# Designing a nanobody against a Cytophagales mRNA interferase

The target is an mRNA interferase from Cytophagales: MMRQGEVWLVDFAPKIGQEIGKVRPAIIVNHDAVGVLKLKIVVPVTDALKNPKEWLIPVVPNPSNGLFKPSVVDCFQVKSISEQRFIRKVGVLTTKEANAVKIGLIKVLGLI

The starting nanobody, numbered sequentially rather than by an antibody scheme, is: EVQLVESGGGLVQPGRSLTLSCAASGFTVSNYVMGWYRQAPGKQRELVAAIDGSDTYYIDSVRGRFTISRDNAKNSIYLQMNSLRPEDTALYYCARLLDSFSRNAGFEYWGQGTQVTVSS

Modelled complex:
């Protein structure tokens, strides 16, 4: 069962425009109790950009998160996707990492 | 048919060097993320190096000692291993990967492996 804070490989193709594409790790960010549809809200992992932004959350590999290299979580690419796009679980964010992602989402969505 | 064939393993003394080769057939290696995994006795398989286009990535324990490279003309990838240590002893696999970010998420294809043993 896919749960909040888990890191999964997700197939984001096909994409339109500047949407994230390709197969990438993504973090499930929706509350576990929300909804009965076969959808998850995710934020993808991507390469670090030259110009840091508040919604680009740096993450480094650790024993739990399943990442191989230093990366960023791109909260601006948050999206609701079908569970059918999910390939396999690769890890789970630590509490500190999950909280940093929540802060990035608050900023990108203008919440408080 | 996709095939990956590793070679170049062997028994070497600590501090020495070894080059692993992986010949690919059935696809063009430059179009995919490729990597080297290793599995030590009693341990889980770990990705040690990956190549994605012109970018290369390594785990910390091999950074500066191992170099992954690609030869498009021979449709092959290589792992140059310098300053070998006993803890590098493992069965080494070449693999085609789904992505370059996740540690063990998804190689699609892998070879039979080639044994590297670092011992005096």
């Amino acid at each position: 069962m896919m749960r909040q804070g888990e890191v999964w490989l997700v197939d984001f193709a096909p994409k339109i425009g500047q949407e994230i594409g390709k197969v990438r790790p993504a973090i499930i960010v929706n509350h576990d109790a929300v909804g009965v549809l076969k959808l998850k809200i995710v934020v993808p992992v991507t390469d670090a950009l030259k110009n840091p932004k508040e919604w680009l959350i740096p993450v480094v590999p650790n024993p739990s998160n399943g990442l191989f290299k230093p990366s960023v979580v791109d909260c601006f690419q948050v999206k609701s996707i079908s569970e059918q796009r999910f390939i396999r679980k690769v890890g789970v964010l630590t509490t500190k990492e999950a909280n940093a992602v929540k802060i990035g989402l608050i900023k990108v969505l203008g919440l408080i | 048919e996709v095939q990956l064939v590793e070679s170049g393993g062997g028994l070497v003394q600590p501090g020495r060097s070894l080059t692993l080769s992986c010949a690919a057939s059935g696809f063009t290696v430059s179009n995919y993320v490729m990597g080297w995994y290793r599995q030590a006795p009693g341990k889980q398989r770990e990705l040690v190096a990956a190549i994605d286009g012109s970018d290369t990535y390594y785990i910390d324990s091999v950074r500066g000692r191992f170099t992954i490279s690609r030869d498009n003309a021979k449709n092959s990838i290589y792992l140059q291993m310098n300053s070998l240590r006993p803890e590098d002893t493992a069965l080494y696999y070449c693999a085609r990967l789904l992505d370059s970010f996740s540690r063990n998420a998804g190689f699609e294809y892998w070879g039979q492996g080639t044994q590297v043993t670092v011992s005096s």

All structures and binding outcomes here are computed predictions, not measurements.

## CDR3 and the target's loops

In the binder's CDR3 loop, Leu98 rests on target Leu9 and Ser102 on target Val90, while Arg103 hydrogen-bonds to the target backbone at Asn62, Gly66 and Leu67. Would the nanobody bind better or worse after L98P, S102N and R103V?

Far worse, the prediction says, and no reliable pose emerges. Proline restricts the backbone and valine branches close to it, so either could distort the loop, but the three effects cannot be separated.

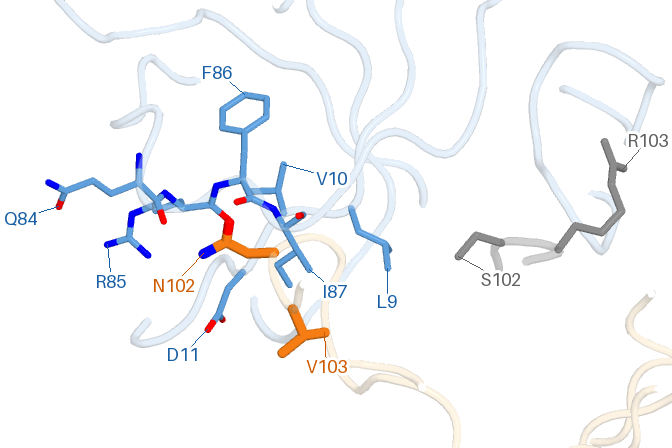
R103V and S102N overlaid on the starting pose near target Leu9, Asp11 and Arg85, with old side chains gray, new ones orange and target residues blue. These views use one predicted model apiece and draw its polar contacts as dashes; the text follows the consensus of the predictions, so the two can differ.

Binder Phe101 nestles among target Pro25, Val45, Thr46, Asp47 and Lys69. Suppose F101D is swapped in along with L98P and R103V. Is that an upgrade?

No, it is a large predicted downgrade, with no dependable placement on the target. Aspartate would remove the ring and bring a negative charge near target Asp47, although the other substitutions may be enough to explain the loss.

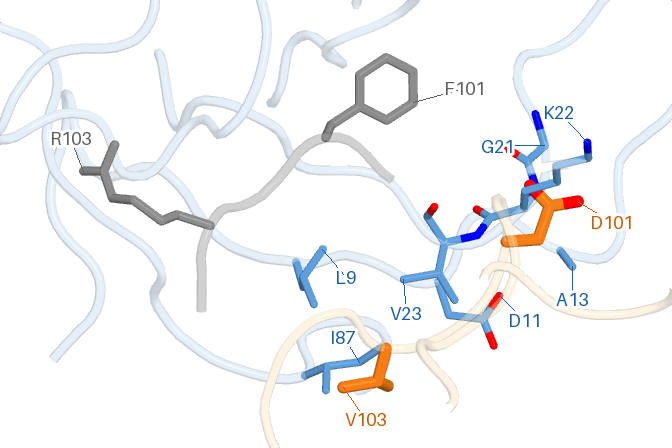
F101D and R103V overlaid on the starting pose near target Leu9, Lys22 and Val23.

Binder Ser100 hydrogen-bonds to target Lys69. What happens to binding when S100G accompanies L98P and R103V?

Predicted binding drops steeply, and the pose is uncertain. Glycine could loosen the loop, but suspicion falls mainly on the pair common to all three variants. The starting design remains the current lead.

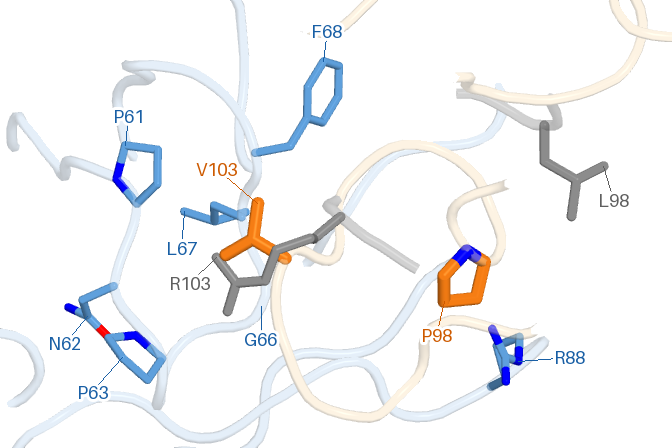
R103V and L98P with target Asn62, Gly66, Leu67 and Phe68.

Besides packing its ring, binder Phe101 forms a backbone-to-backbone hydrogen bond with target Phe68. Does F101Y alone hurt or help?

Neither: modelled binding is about the same, and the substitution is not kept. Tyrosine preserves the old contacts, packs against target Arg24, and hydrogen-bonds to Arg24 and Asp47. Those bonds may only repay the cost of taking the hydroxyl out of water.

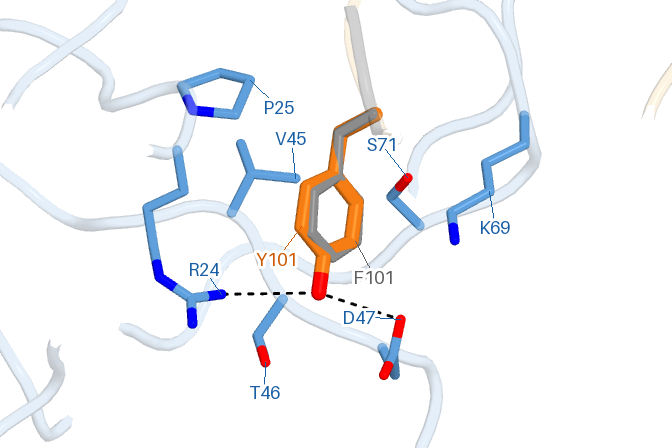
F101Y with target Arg24, Pro25, Val45 and Asp47.

Binder Ser100 bonds to target Lys69, and the Arg103 side chain reaches the target backbone at Asn62 and Leu67. What do S100E and R103N together do to binding?

They enhance predicted binding, and this variant becomes the current lead. Asn103 gives up arginine's side-chain bonds, keeps the backbone bond to target Gly66 and lies against Phe68. The backbone of binder Phe107 gains a hydrogen bond to target Arg88. Glu100, however, loses the Lys69 bond and sits near the like-charged target Asp47, so the contacts do not clearly explain the gain.

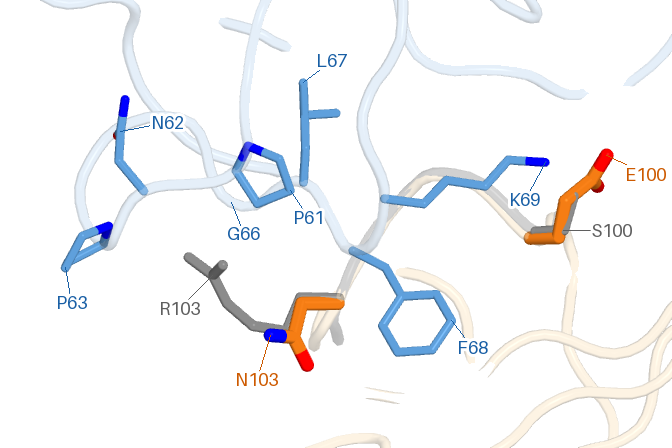
R103N and S100E with target Gly66, Phe68 and Lys69.

In the current lead, Leu97 has no lasting target contact, Phe101 sits among target Arg24, Pro25 and Asp47, and Asn103 meets target Gly66 and Phe68. What is the verdict on L97P, F101Y and N103R: tighter, looser or the same?

Tighter, by prediction, and all three are carried forward with Glu100. Tyr101 hydrogen-bonds to target Arg24 and Asp47. The restored Arg103 bonds to the target backbone at Asn62, Pro63 and Leu67, where carbonyl oxygens suit arginine's hydrogen-bond donors.

Elsewhere, target Lys69 gains a salt bridge with binder Asp52 and a bond to the Glu100 backbone, while losing its bond to Tyr57. Binder Asp99 picks up target Val23, binder Ile59 leaves target Phe68, and binder Ala105 loses its bond to target Arg88. Since F101Y alone is neutral in the starting design, Pro97 or the combination may be reshaping the loop, but no substitution can take sole credit.

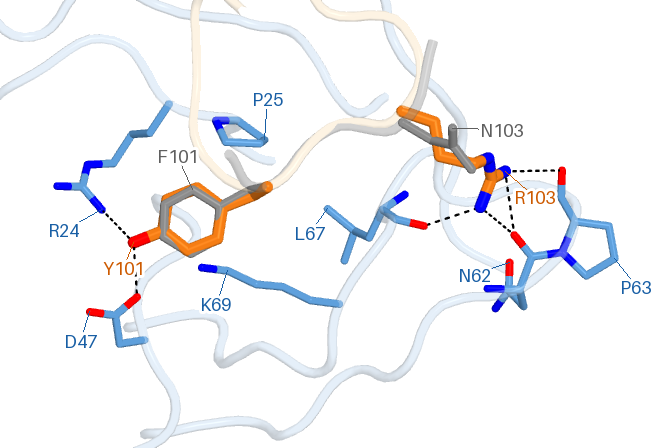
F101Y and N103R with target Arg24, Asp47, Asn62, Pro63 and Leu67.

## The base and middle of CDR3

Binder Glu108 makes no persistent contact with the target. Would binding be better or worse after E108Q?

Better, as computed, so this variant becomes the current lead. Gln108 has no persistent target contact either, leaving the gain unexplained by contacts. Removing a negative charge might act through loop shape or longer-range electrostatics.

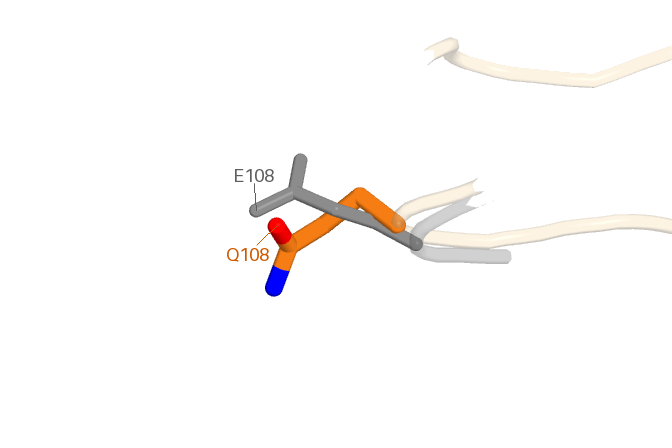
E108Q, with no target residue near enough to draw.

Binder Tyr101 bonds to target Arg24 and Asp47, while Arg103 holds the target loop from Asn62 to Phe68. Would swapping in Y101D and R103V be an upgrade?

No, a major downgrade is predicted, and the binder finds no convincing pose. Aspartate probably cannot fill the ring's space and may repel target Asp47, while valine has no side-chain donors for the target loop. Their shares of the loss are unknown.

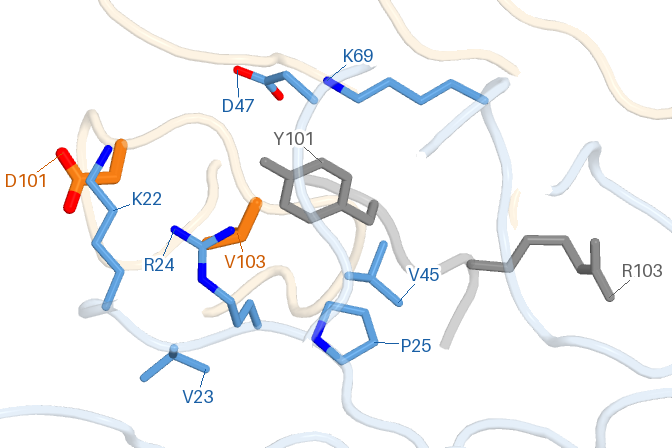
Y101D and R103V overlaid on the lead's pose near target Arg24, Asp47 and Lys69.

## Around target Leu9, Pro25 and Lys69

Binder Asp99 lies against target Leu9, Val23 and Pro25. What happens to binding in the D99F variant?

It is expected to fall sharply, and the pose becomes unreliable. These nonpolar neighbours might seem to invite phenylalanine, but aspartate may support a loop shape or charge balance that the ring cannot.

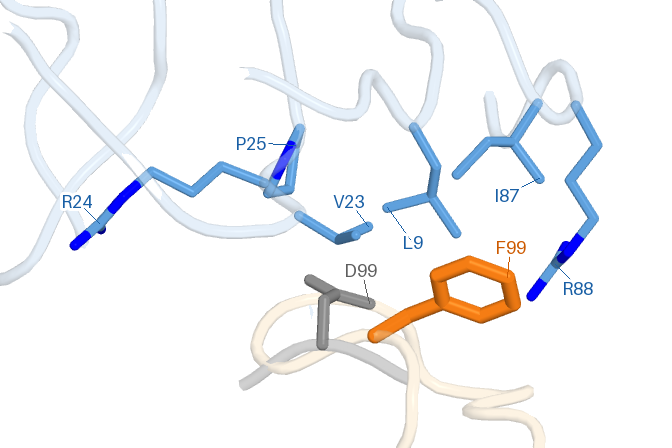
D99F with target Leu9, Val23 and Pro25.

Binder Val33, in CDR1, touches target Phe68, and binder Asp52, in CDR2, pairs with target Lys69. Do V33G and D52Y, combined with D99I beside target Leu9, hurt or help?

They hurt predicted binding badly, leaving no trustworthy pose. Glycine removes a packing side chain, tyrosine cannot form the salt bridge, and isoleucine again makes position 99 nonpolar. Any of these could contribute.

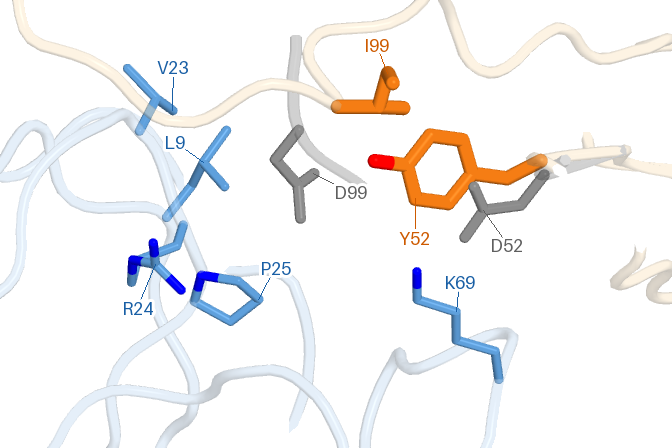
D99I and D52Y overlaid on the lead's pose near target Leu9, Val23 and Lys69.

Binder Tyr101 contacts target Arg24, Pro25, Val45, Thr46, Asp47 and Lys69. Is binding tighter, looser or the same with Y101V?

Much looser, in the model. Val101 keeps the backbone bond to target Phe68 and touches Pro25, Asp47, Leu67 and Lys69, but loses Arg24, Val45, Thr46 and the hydrogen bonding to Asp47. Binder Asp99 also slips off target Val23. Because phenylalanine and tyrosine fare alike in the starting design, the missing ring probably matters more than the missing hydroxyl.

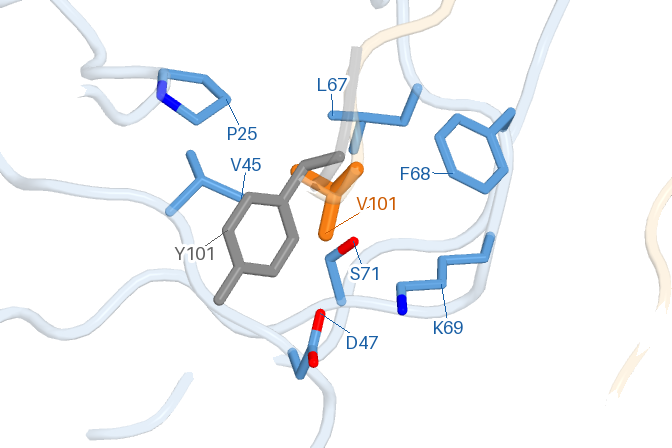
Y101V with target Pro25, Val45, Asp47 and Phe68.

Return to binder Asp99, resting on target Leu9, Val23 and Pro25. What does D99N do to binding?

It severely impairs predicted binding, and no clear pose remains. Asparagine is nearly the size of aspartate, so bulk alone cannot explain this position's sensitivity. The carboxylate's charge or hydrogen bonding probably matters, although its target contacts do not show how.

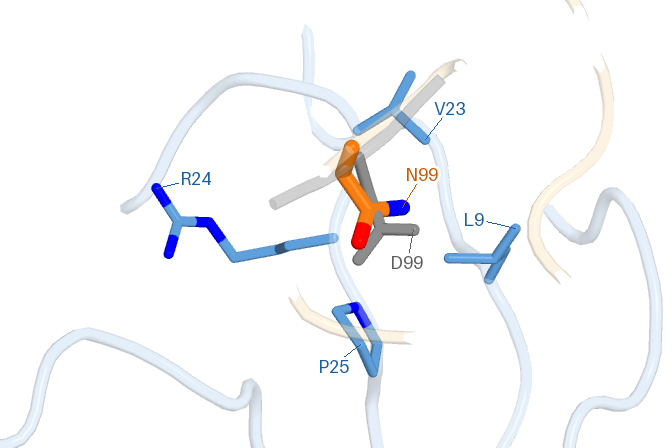
D99N with target Leu9, Val23, Arg24 and Pro25.

## CDR3 along target Arg88 and Val90

The backbone of binder Asn104 hydrogen-bonds to target Arg88, and Tyr101 fills the site beside target Pro25. Would the nanobody bind better or worse after Y101A and N104F?

Far worse, according to the prediction, with its placement unresolved. Losing the ring is a plausible cause, given Y101V, so this variant says little about Phe104 itself.

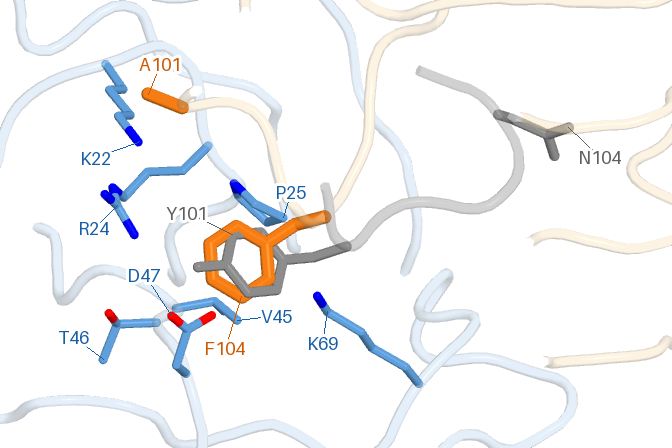
Y101A and N104F overlaid on the lead's pose near target Arg24, Pro25 and Asp47.

Binder Leu98 still touches target Leu9, and Arg103 now also bonds to target Pro63. Suppose L98P and R103V enter the current lead by themselves. Is that an upgrade?

No, it is a steep computed downgrade, without a settled pose. The pair needs no third substitution to do harm here. Since an earlier lead tolerates Asn103, lost arginine bonds are unlikely to be the whole reason. Proline at 98 or branching at 103 may misshape the loop.

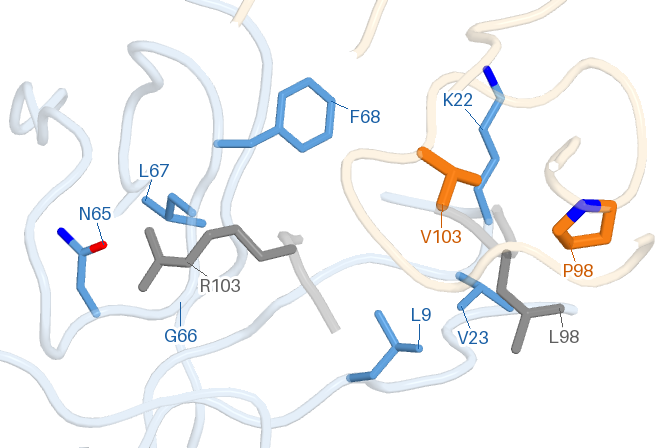
R103V and L98P overlaid on the lead's pose near target Leu9, Gly66 and Phe68.

Binder Asp52 forms a salt bridge with target Lys69, while binder Ala105 only grazes target Leu9 and Arg88. What happens to binding with D52I and A105V?

It is predicted to go down a long way, and the binder cannot be placed with confidence. Isoleucine would deprive Lys69 of its charged partner, and valine might crowd the loop, but neither is tested alone.

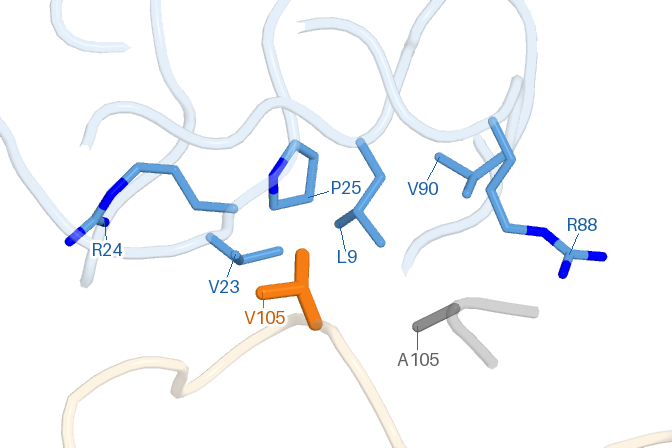
A105V overlaid on the lead's pose near target Leu9, Arg88 and Val90.

Binder Glu100 bonds through its backbone to target Lys69, Tyr101 bonds to target Arg24 and Asp47, and Ser102 leans on target Val90. Do E100D, Y101W and S102M hurt or help?

They greatly hurt modelled binding, and no credible pose results. Tryptophan may be too large for a site that accepts a single ring, though the shorter acid or the longer methionine could also be responsible.

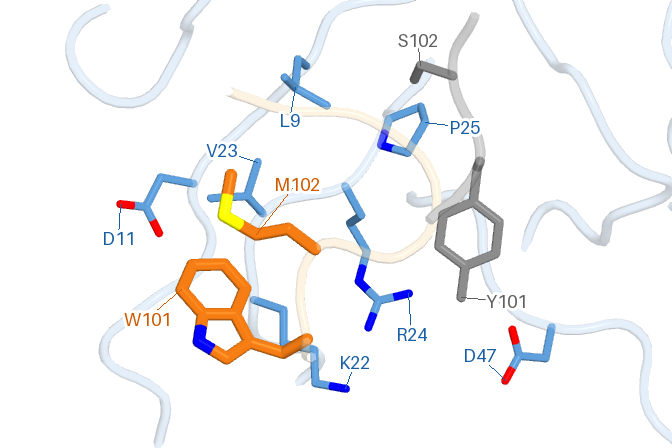
Y101W and S102M overlaid on the lead's pose near target Arg24, Pro25 and Asp47.

## The whole interface

The best design carries L97P, S100E, F101Y and E108Q, has a confidently modelled interface, and is predicted to bind far better than the start: EVQLVESGGGLVQPGRSLTLSCAASGFTVSNYVMGWYRQAPGKQRELVAAIDGSDTYYIDSVRGRFTISRDNAKNSIYLQMNSLRPEDTALYYCARPLDEYSRNAGFQYWGQGTQVTVSS

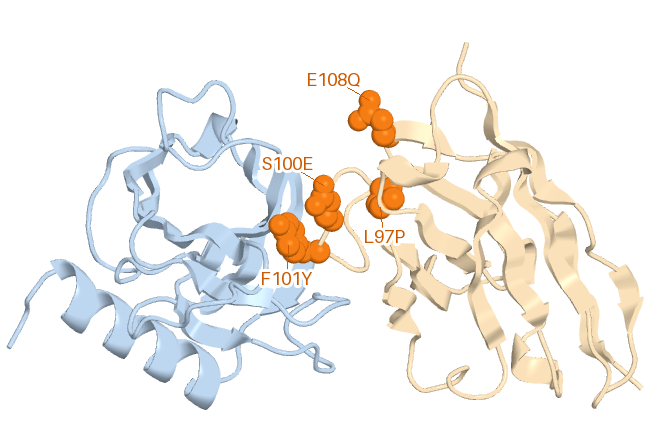
The final complex, with the target pale blue, the binder pale orange and side chains that differ from the start as orange spheres.

The predictions favor an interface carried by CDR3. Binder position 101 calls for a single aromatic ring, tyrosine in the best design, among target Arg24, Pro25, Val45 and Asp47. Position 99 favors aspartate despite its nonpolar neighbours. Position 103 accepts arginine or asparagine against the target loop around Gly66. In support, binder Val33, Leu47, Ala50 and Tyr57 surround target Phe68, and binder Asp52 pairs with target Lys69. Away from the contacts, glutamine is preferred to glutamate at 108, while Pro97 and Glu100 are supported only in combinations.

The predictions most clearly disfavor shrinking the side chain at 101 or replacing Asp99, even with asparagine. They also argue against pairing Pro98 with Val103 and, less directly, against tryptophan at 101 or losing the acid at 52.